Side-chain replacements in a minibinder against Steinernema dihydrofolate reductase

The target is dihydrofolate reductase from Steinernema: MRPPLRMNLIVAMDAKNGIGRDNEIPWRLPKEVATFARLTKTTSNGNLVNVVLMGRKCWDSIPEKFKPLKGRINVVLSRKMPQQKTENLIVCSSFESAVELLESEEFRPRIDTIWNIGGREVYECGLRSPLMHKLVVTRVQGDFDAHVRFPEVEWKTYKKNDDFDGTYVEENGIKYHYECYTKAV

The starting binder, and first baseline, has 90 residues: SNVNWANFLWWLKVIAYDIGMDAIRETLSEIKDEKKRKKAYEKAMKILDKKMVEFYEKVKDAKDEKVVEKKIEELEKEIIKEAEKIAKEN

Predicted complex (target, then binder):
Amino acid sequence: MRPPLRMNLIVAMDAKNGIGRDNEIPWRLPKEVATFARLTKTTSNGNLVNVVLMGRKCWDSIPEKFKPLKGRINVVLSRKMPQQKTENLIVCSSFESAVELLESEEFRPRIDTIWNIGGREVYECGLRSPLMHKLVVTRVQGDFDAHVRFPEVEWKTYKKNDDFDGTYVEENGIKYHYECYTKAV
Amino acid sequence: SNVNWANFLWWLKVIAYDIGMDAIRETLSEIKDEKKRKKAYEKAMKILDKKMVEFYEKVKDAKDEKVVEKKIEELEKEIIKEAEKIAKEN
């Protein structure tokens, strides 16, 4: 019997839960790049693939030559983009229709984990979903004047775990560390 | 509503890491013993991490996607060579 499909959120936020300022990432953290790439691409079994779930703005920010992101099923939520379903790129008009498709016999056997990479609305859908499992947070010290903030989280329904070393890293004058929270109930 | 260069550069760095990981996996796929292959992969990934630091320094002031793409190609060739050395040791 296959384990249930689960969704993890991955996000970097500043001291005020800021996650972006229009099409700009307000900080530059080389090691954070490595963590993102490893987590979203690494599976428990070499025969499986992860999903990266994103909104249209996130999709538009990826350099054209390199999308869809290789080695992962890319799912883009957009009502405006032409709807699409291929082996590794899916465009769906809603979070619910995307989940329904990923749960289907066509896709579910290939999938290890859904990695929700945002933005704000896609994170919000993920936080409300019964698929919600882990929140992987890069806590960036400082206020970077972000105009977009991560949604409110009911933290009491999560348990902080030790998946990451809580040691702060400093890069380019910016301190940050990783935290991981698992949905408790 | 312009996607700025910082955002593009961040993605290009993710892509560079992806390419490095793929190159390592492909190069080491010839190692038949799963335990030895996993150990070799971990060793090669540590080297990739070091080369990524050098890569970030090479592209930190770049303002053209094609310049960064060329550095990605160089990184890929370098990591393949390192992975090949590791594979011969096993």

All structures and outcomes here are computed predictions, and none rests on experiment.

The first variant makes the replacement Leu12→Gln in the binder's first helix, where leucine rests against target Pro63 and Phe66. The change seems to hurt predicted binding badly and is dropped. Glutamine keeps Phe66 but loses Pro63, and a polar amide probably covers this nonpolar loop patch poorly.

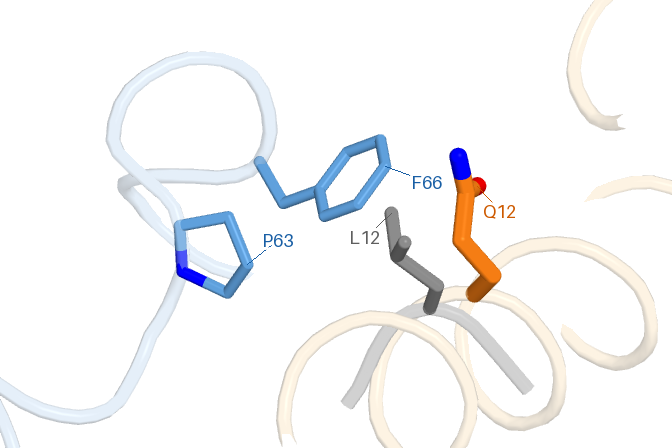
Leu12→Gln beside Pro63 and Phe66, with the old side chain gray, the new one orange and target residues blue. Throughout, dashed lines are the polar contacts of just the one model drawn; the text counts only contacts that most of the models share.

Met21→Gln replaces a first-helix residue lying against target Ala37, Arg38 and Lys41. The modelled hold is neither tighter nor looser, and methionine stays. Glutamine only grazes Lys41, while binder Asn7 gains a hydrogen bond to the backbone of target Ile25. Methionine's packing may be dispensable, or its loss offset.

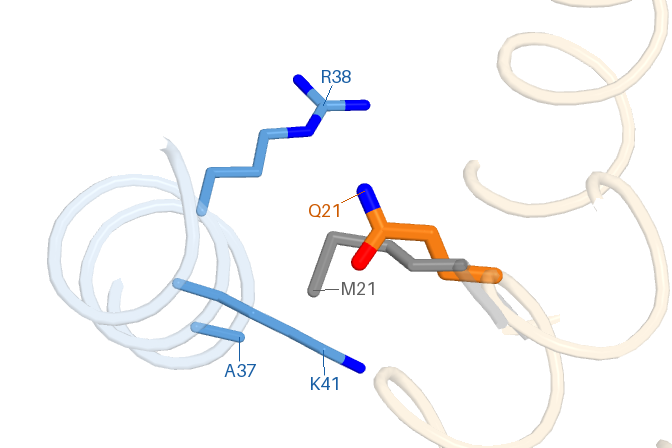
Met21→Gln with target Ala37, Arg38 and Lys41.

Asn7→Ser and Asp18→Tyr come together in the first helix. Asn7 brushes target Asn23 and Ser61, and Asp18 forms a salt bridge with target Arg72. This binder is a far weaker predicted hit than the baseline and is set aside. It sits in a different pose, with Tyr18 against target Ala37, Arg38 and Lys41 and Ser7 just reaching Pro63. The bulky ring may not fit the original arrangement, but neither replacement is tested alone.

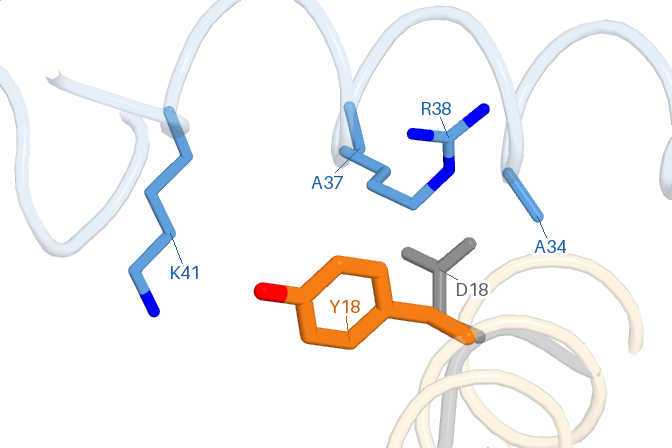
Asp18→Tyr with target Ala34, Ala37, Arg38 and Lys41, the old binder superimposed on the new pose.

Phe8→Trp and Leu12→Ser lie a turn apart. Phe8 skims target Ser61 and Pro63, while Leu12 covers Pro63 and Phe66. The pair leaves predicted binding about where it was and is not kept. Trp8 now lies against both Pro63 and Phe66, and Ser12 still meets Phe66, so the larger ring plausibly makes up for the missing leucine.

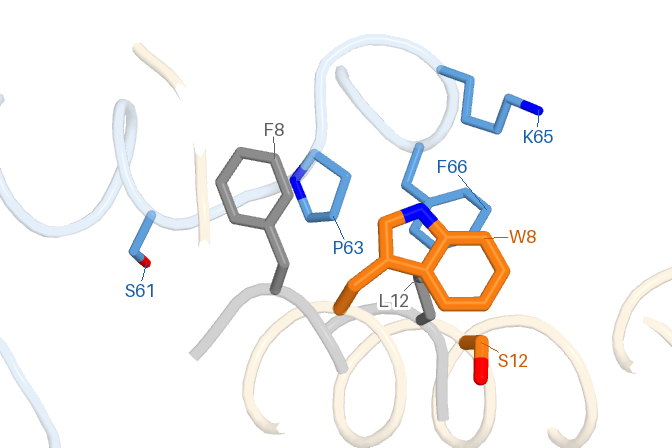
Phe8→Trp and Leu12→Ser with target Ser61, Pro63, Lys65 and Phe66.

Lys13→Leu in the first helix is paired with Glu65→Gln in the third. Lys13 leans on target Val33, and binder Glu65 lightly touches target Pro63 and Phe66. The change seems to help predicted binding, and both replacements enter the baseline. Leu13 still meets Val33, and Gln65 adds only a glancing contact with target Lys65, so contacts explain little. An uncharged, nonpolar neighbor may suit Val33 better, although the credit cannot be divided between the two replacements.

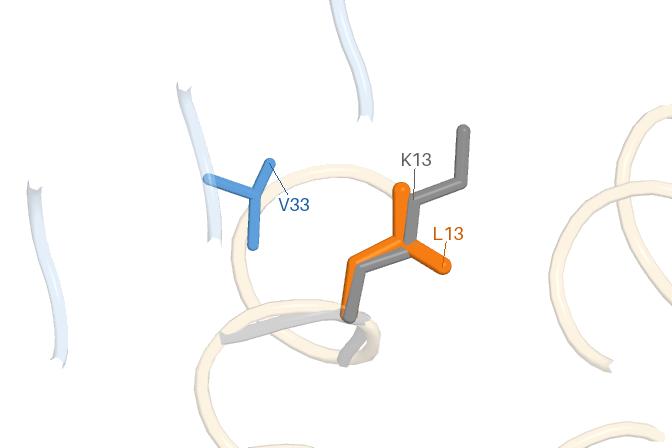
Lys13→Leu with target Val33.

Met52→His alters a second-helix residue with no consistent contact with the target. The modelled hold is tighter, and His52 joins Leu13 and Gln65 in the baseline. Histidine grazes target Pro30, Val33 and Ala34, and neighboring binder Val53 now meets target Lys31. The second helix may settle better against the target helix, though such light contacts leave the reason uncertain.

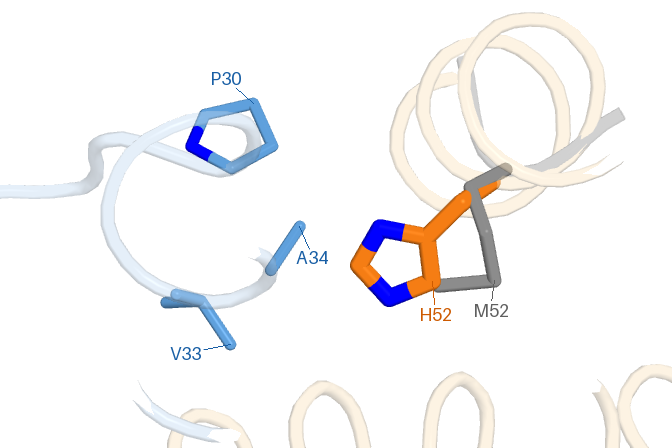
Met52→His with target Pro30, Val33 and Ala34.

Asp18→Glu lengthens the acid that now rests against target Lys41 and pairs with Arg72. This binder is a comparable predicted hit to the baseline, which keeps aspartate. Glutamate preserves both interactions and reaches target Ala37, which binder Met21 loses. The salt bridge apparently accommodates either length.

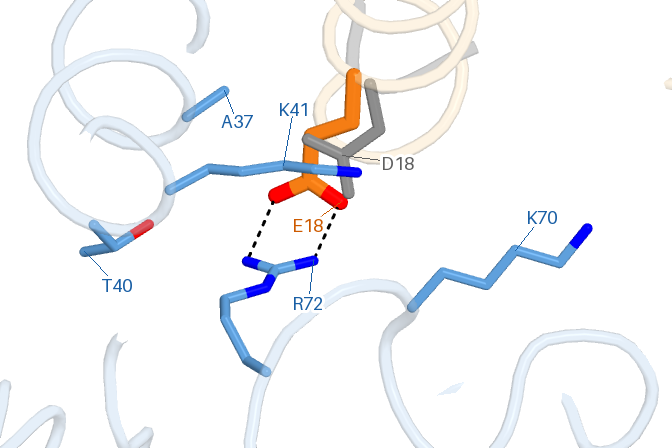
Asp18→Glu with target Ala37, Lys41 and Arg72.

Phe8→Tyr comes with Glu69→Trp. In the baseline, Phe8 sits on target Pro63, while Glu69 in the third helix lies along target Lys65 and Phe66 and forms a salt bridge with that lysine. The pair doesn't appreciably move predicted binding and is left out. Both new rings retain the packing, but the salt bridge goes, as does the hydrogen bond from binder Tyr17 to target Arg38. Neither polar link looks essential in this combination.

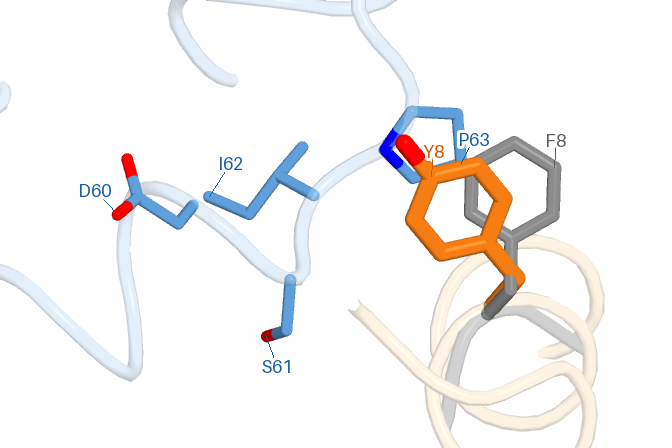
Phe8→Tyr with target Asp60, Ser61, Ile62 and Pro63.

Trp11→Phe is combined with Gln65→Ile. Trp11, in the first helix, nestles among target Phe36, Ser61, Ile62, Pro63, Leu69 and Ile117 and hydrogen-bonds to Ser61; Gln65 skims target Pro63, Lys65 and Phe66. The change seems to do nothing for predicted binding, and the baseline stands. Phe11 contacts target Cys58, Ser61, Ile62 and Leu69 without the hydrogen bond, and Ile65 takes up Pro63. A smaller aromatic ring may suffice, or isoleucine may compensate.

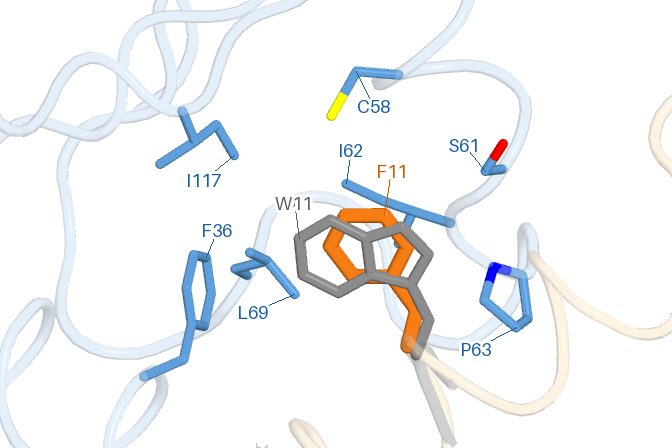
Trp11→Phe among target Phe36, Cys58, Ser61, Ile62, Pro63, Leu69 and Ile117.

Asn7→Leu accompanies Asp18→Ser. Asn7 now hydrogen-bonds to the backbone of target Asn23 and Ile25 and touches Glu24, while Asp18 engages target Lys41 and Arg72. The computed hold is about the same, and neither replacement is kept. Leu7 lies against target Asn23, Ile25 and Ser61, Ser18 hydrogen-bonds to Lys41, and binder Tyr17 and Met45 gain packing against target Arg38. These gains may balance the lost backbone bonds and salt bridge.

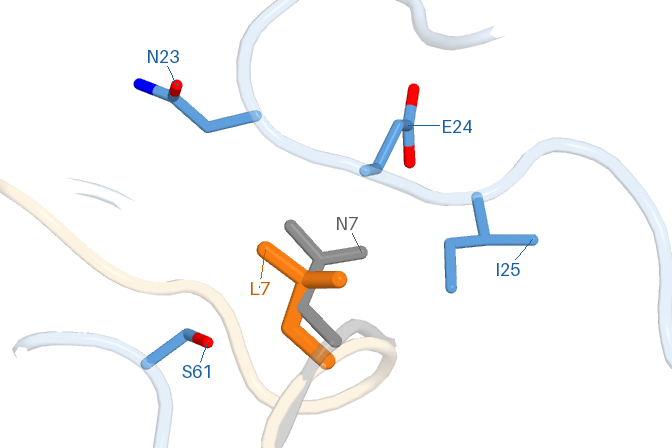
Asn7→Leu with target Asn23, Glu24, Ile25 and Ser61.

Leu9→Tyr replaces a first-helix residue that only just reaches target Arg28. The result is a predicted hit on a par with the baseline, so leucine remains. Tyrosine lies more fully against Arg28, while binder Ala6 loses target Glu24. Extra contact at this edge appears to bring little net benefit.

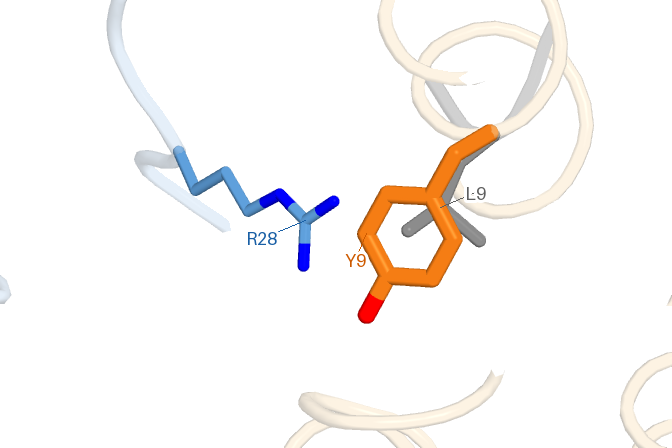
Leu9→Tyr with target Arg28.

Asn4→Ser is paired with Trp10→Phe. Asn4, in the binder's opening loop, hydrogen-bonds to the backbone of target Asn23 and touches Glu24; Trp10, in the first helix, covers target Ile25, Val33 and Phe36. Predicted binding hardly moves, and the pair is not adopted. Ser4 hydrogen-bonds to Glu24, and Phe10 keeps tryptophan's nonpolar partners, which suggests that either ring can cover this patch.

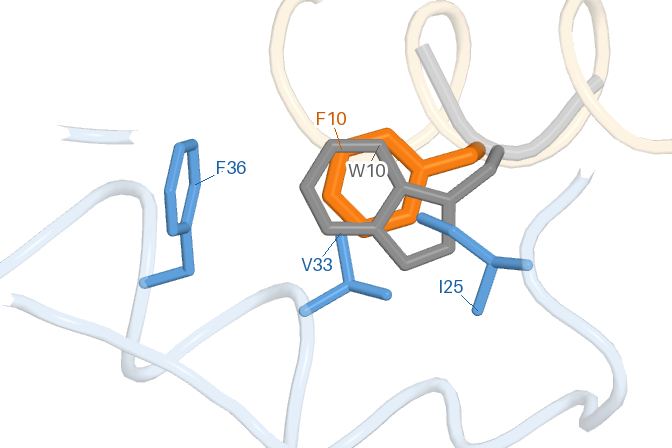
Trp10→Phe with target Ile25, Val33 and Phe36.

Leu12→Ile changes the branching of the side chain over target Pro63 and Phe66. The change seems to make no difference to predicted binding, and leucine stays. Isoleucine keeps only Phe66, just as glutamine did in the starting binder. Losing Pro63 is therefore unlikely to explain glutamine's large penalty by itself, and polarity is the likelier cause.

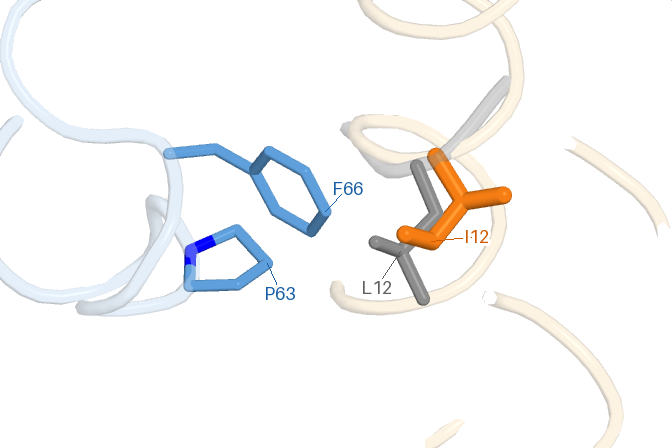
Leu12→Ile with target Pro63 and Phe66.

Leu13→Ile reshapes the residue facing target Val33. The modelled hold is neither tighter nor looser, so the baseline is unchanged. Isoleucine also rests on Val33, and binder Asn4 gains a hydrogen bond to target Glu24. The exact branching appears unimportant here.

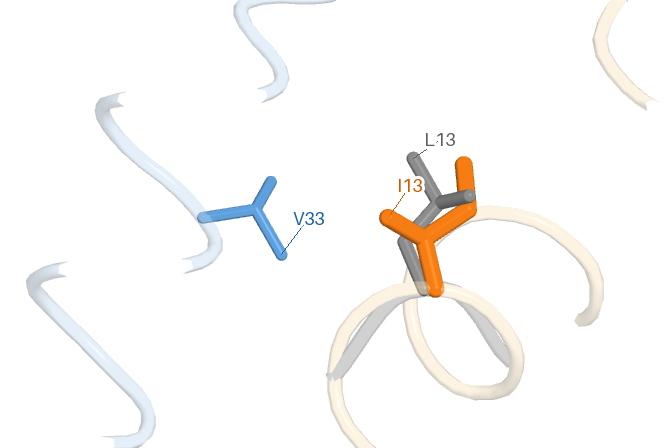
Leu13→Ile with target Val33.

Leu13→Met puts a longer, unbranched chain in place of the same leucine on target Val33. This binder is a comparable predicted hit and is not carried forward. Methionine keeps Val33 and extends to target Pro30. Since leucine, isoleucine and methionine fare alike, the site probably accepts a range of nonpolar shapes.

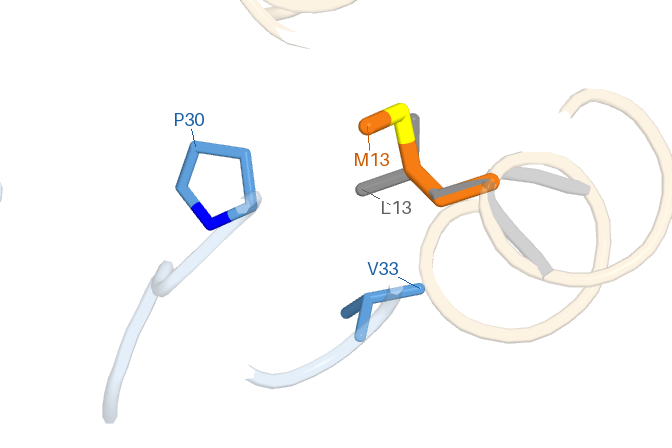
Leu13→Met with target Pro30 and Val33.

Val3→Ala and Glu69→Asp shorten two side chains. Val3, in the opening loop, touches target Ser61, and Glu69 lies along target Lys65 and Phe66, pairing with the lysine's charge. Together they leave predicted binding much the same and are not kept. Ala3 merely brushes target Glu24, and Asp69 retains the salt bridge without the packing. The lost contacts may be minor, or offset by gains such as binder Phe8 meeting target Phe66.

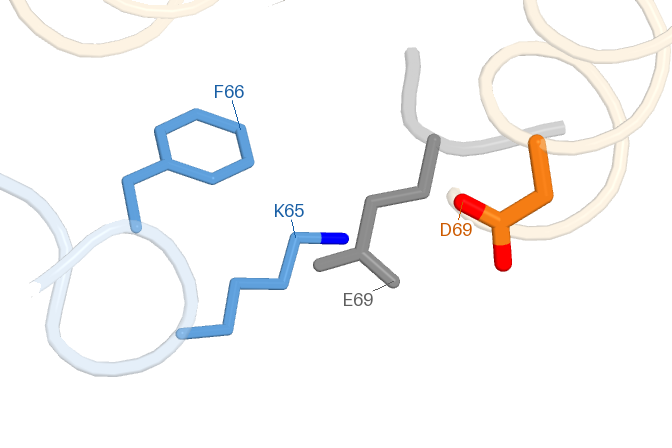
Glu69→Asp with target Lys65 and Phe66.

The best design overall carries Lys13→Leu, Met52→His and Glu65→Gln. It ranks far above the start in predicted binding, and its interface is modelled with confidence.

Its sequence is: SNVNWANFLWWLLVIAYDIGMDAIRETLSEIKDEKKRKKAYEKAMKILDKKHVEFYEKVKDAKDQKVVEKKIEELEKEIIKEAEKIAKEN

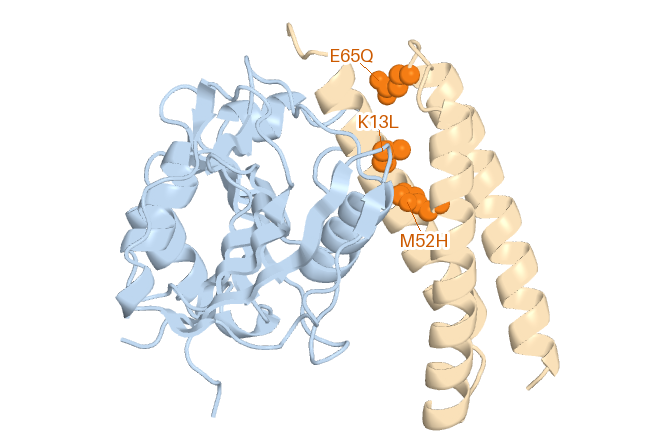
The final complex, with the target pale blue, the binder pale orange and the replaced side chains Leu13, His52 and Gln65 as orange spheres.

The predictions favor a binder whose first helix presents a broad nonpolar face. Aromatic residues at binder positions 10 and 11 cover target Ile25, Val33, Phe36, Ile62 and Leu69, with phenylalanine tolerated at either in the pairs tried. Binder Val14 and Ile15 extend this face but are never varied. Position 12 favors leucine or isoleucine against target Phe66, and position 13 takes leucine, isoleucine or methionine against target Val33, although the gain from Leu13 is seen only together with Gln65. Histidine at binder position 52 is the one replacement that improves predicted binding alone.

Around this face, binder Asp18, Asp22 and Glu69 pair with target Arg72, Lys41 and Lys65, respectively. Acids suit these sites, though the bridges from positions 18 and 69 can each be lost in some combinations without predicted cost. The predictions argue against glutamine at position 12, where polar serine is tolerated but tried only alongside Trp8, and against combining Tyr18 with Ser7.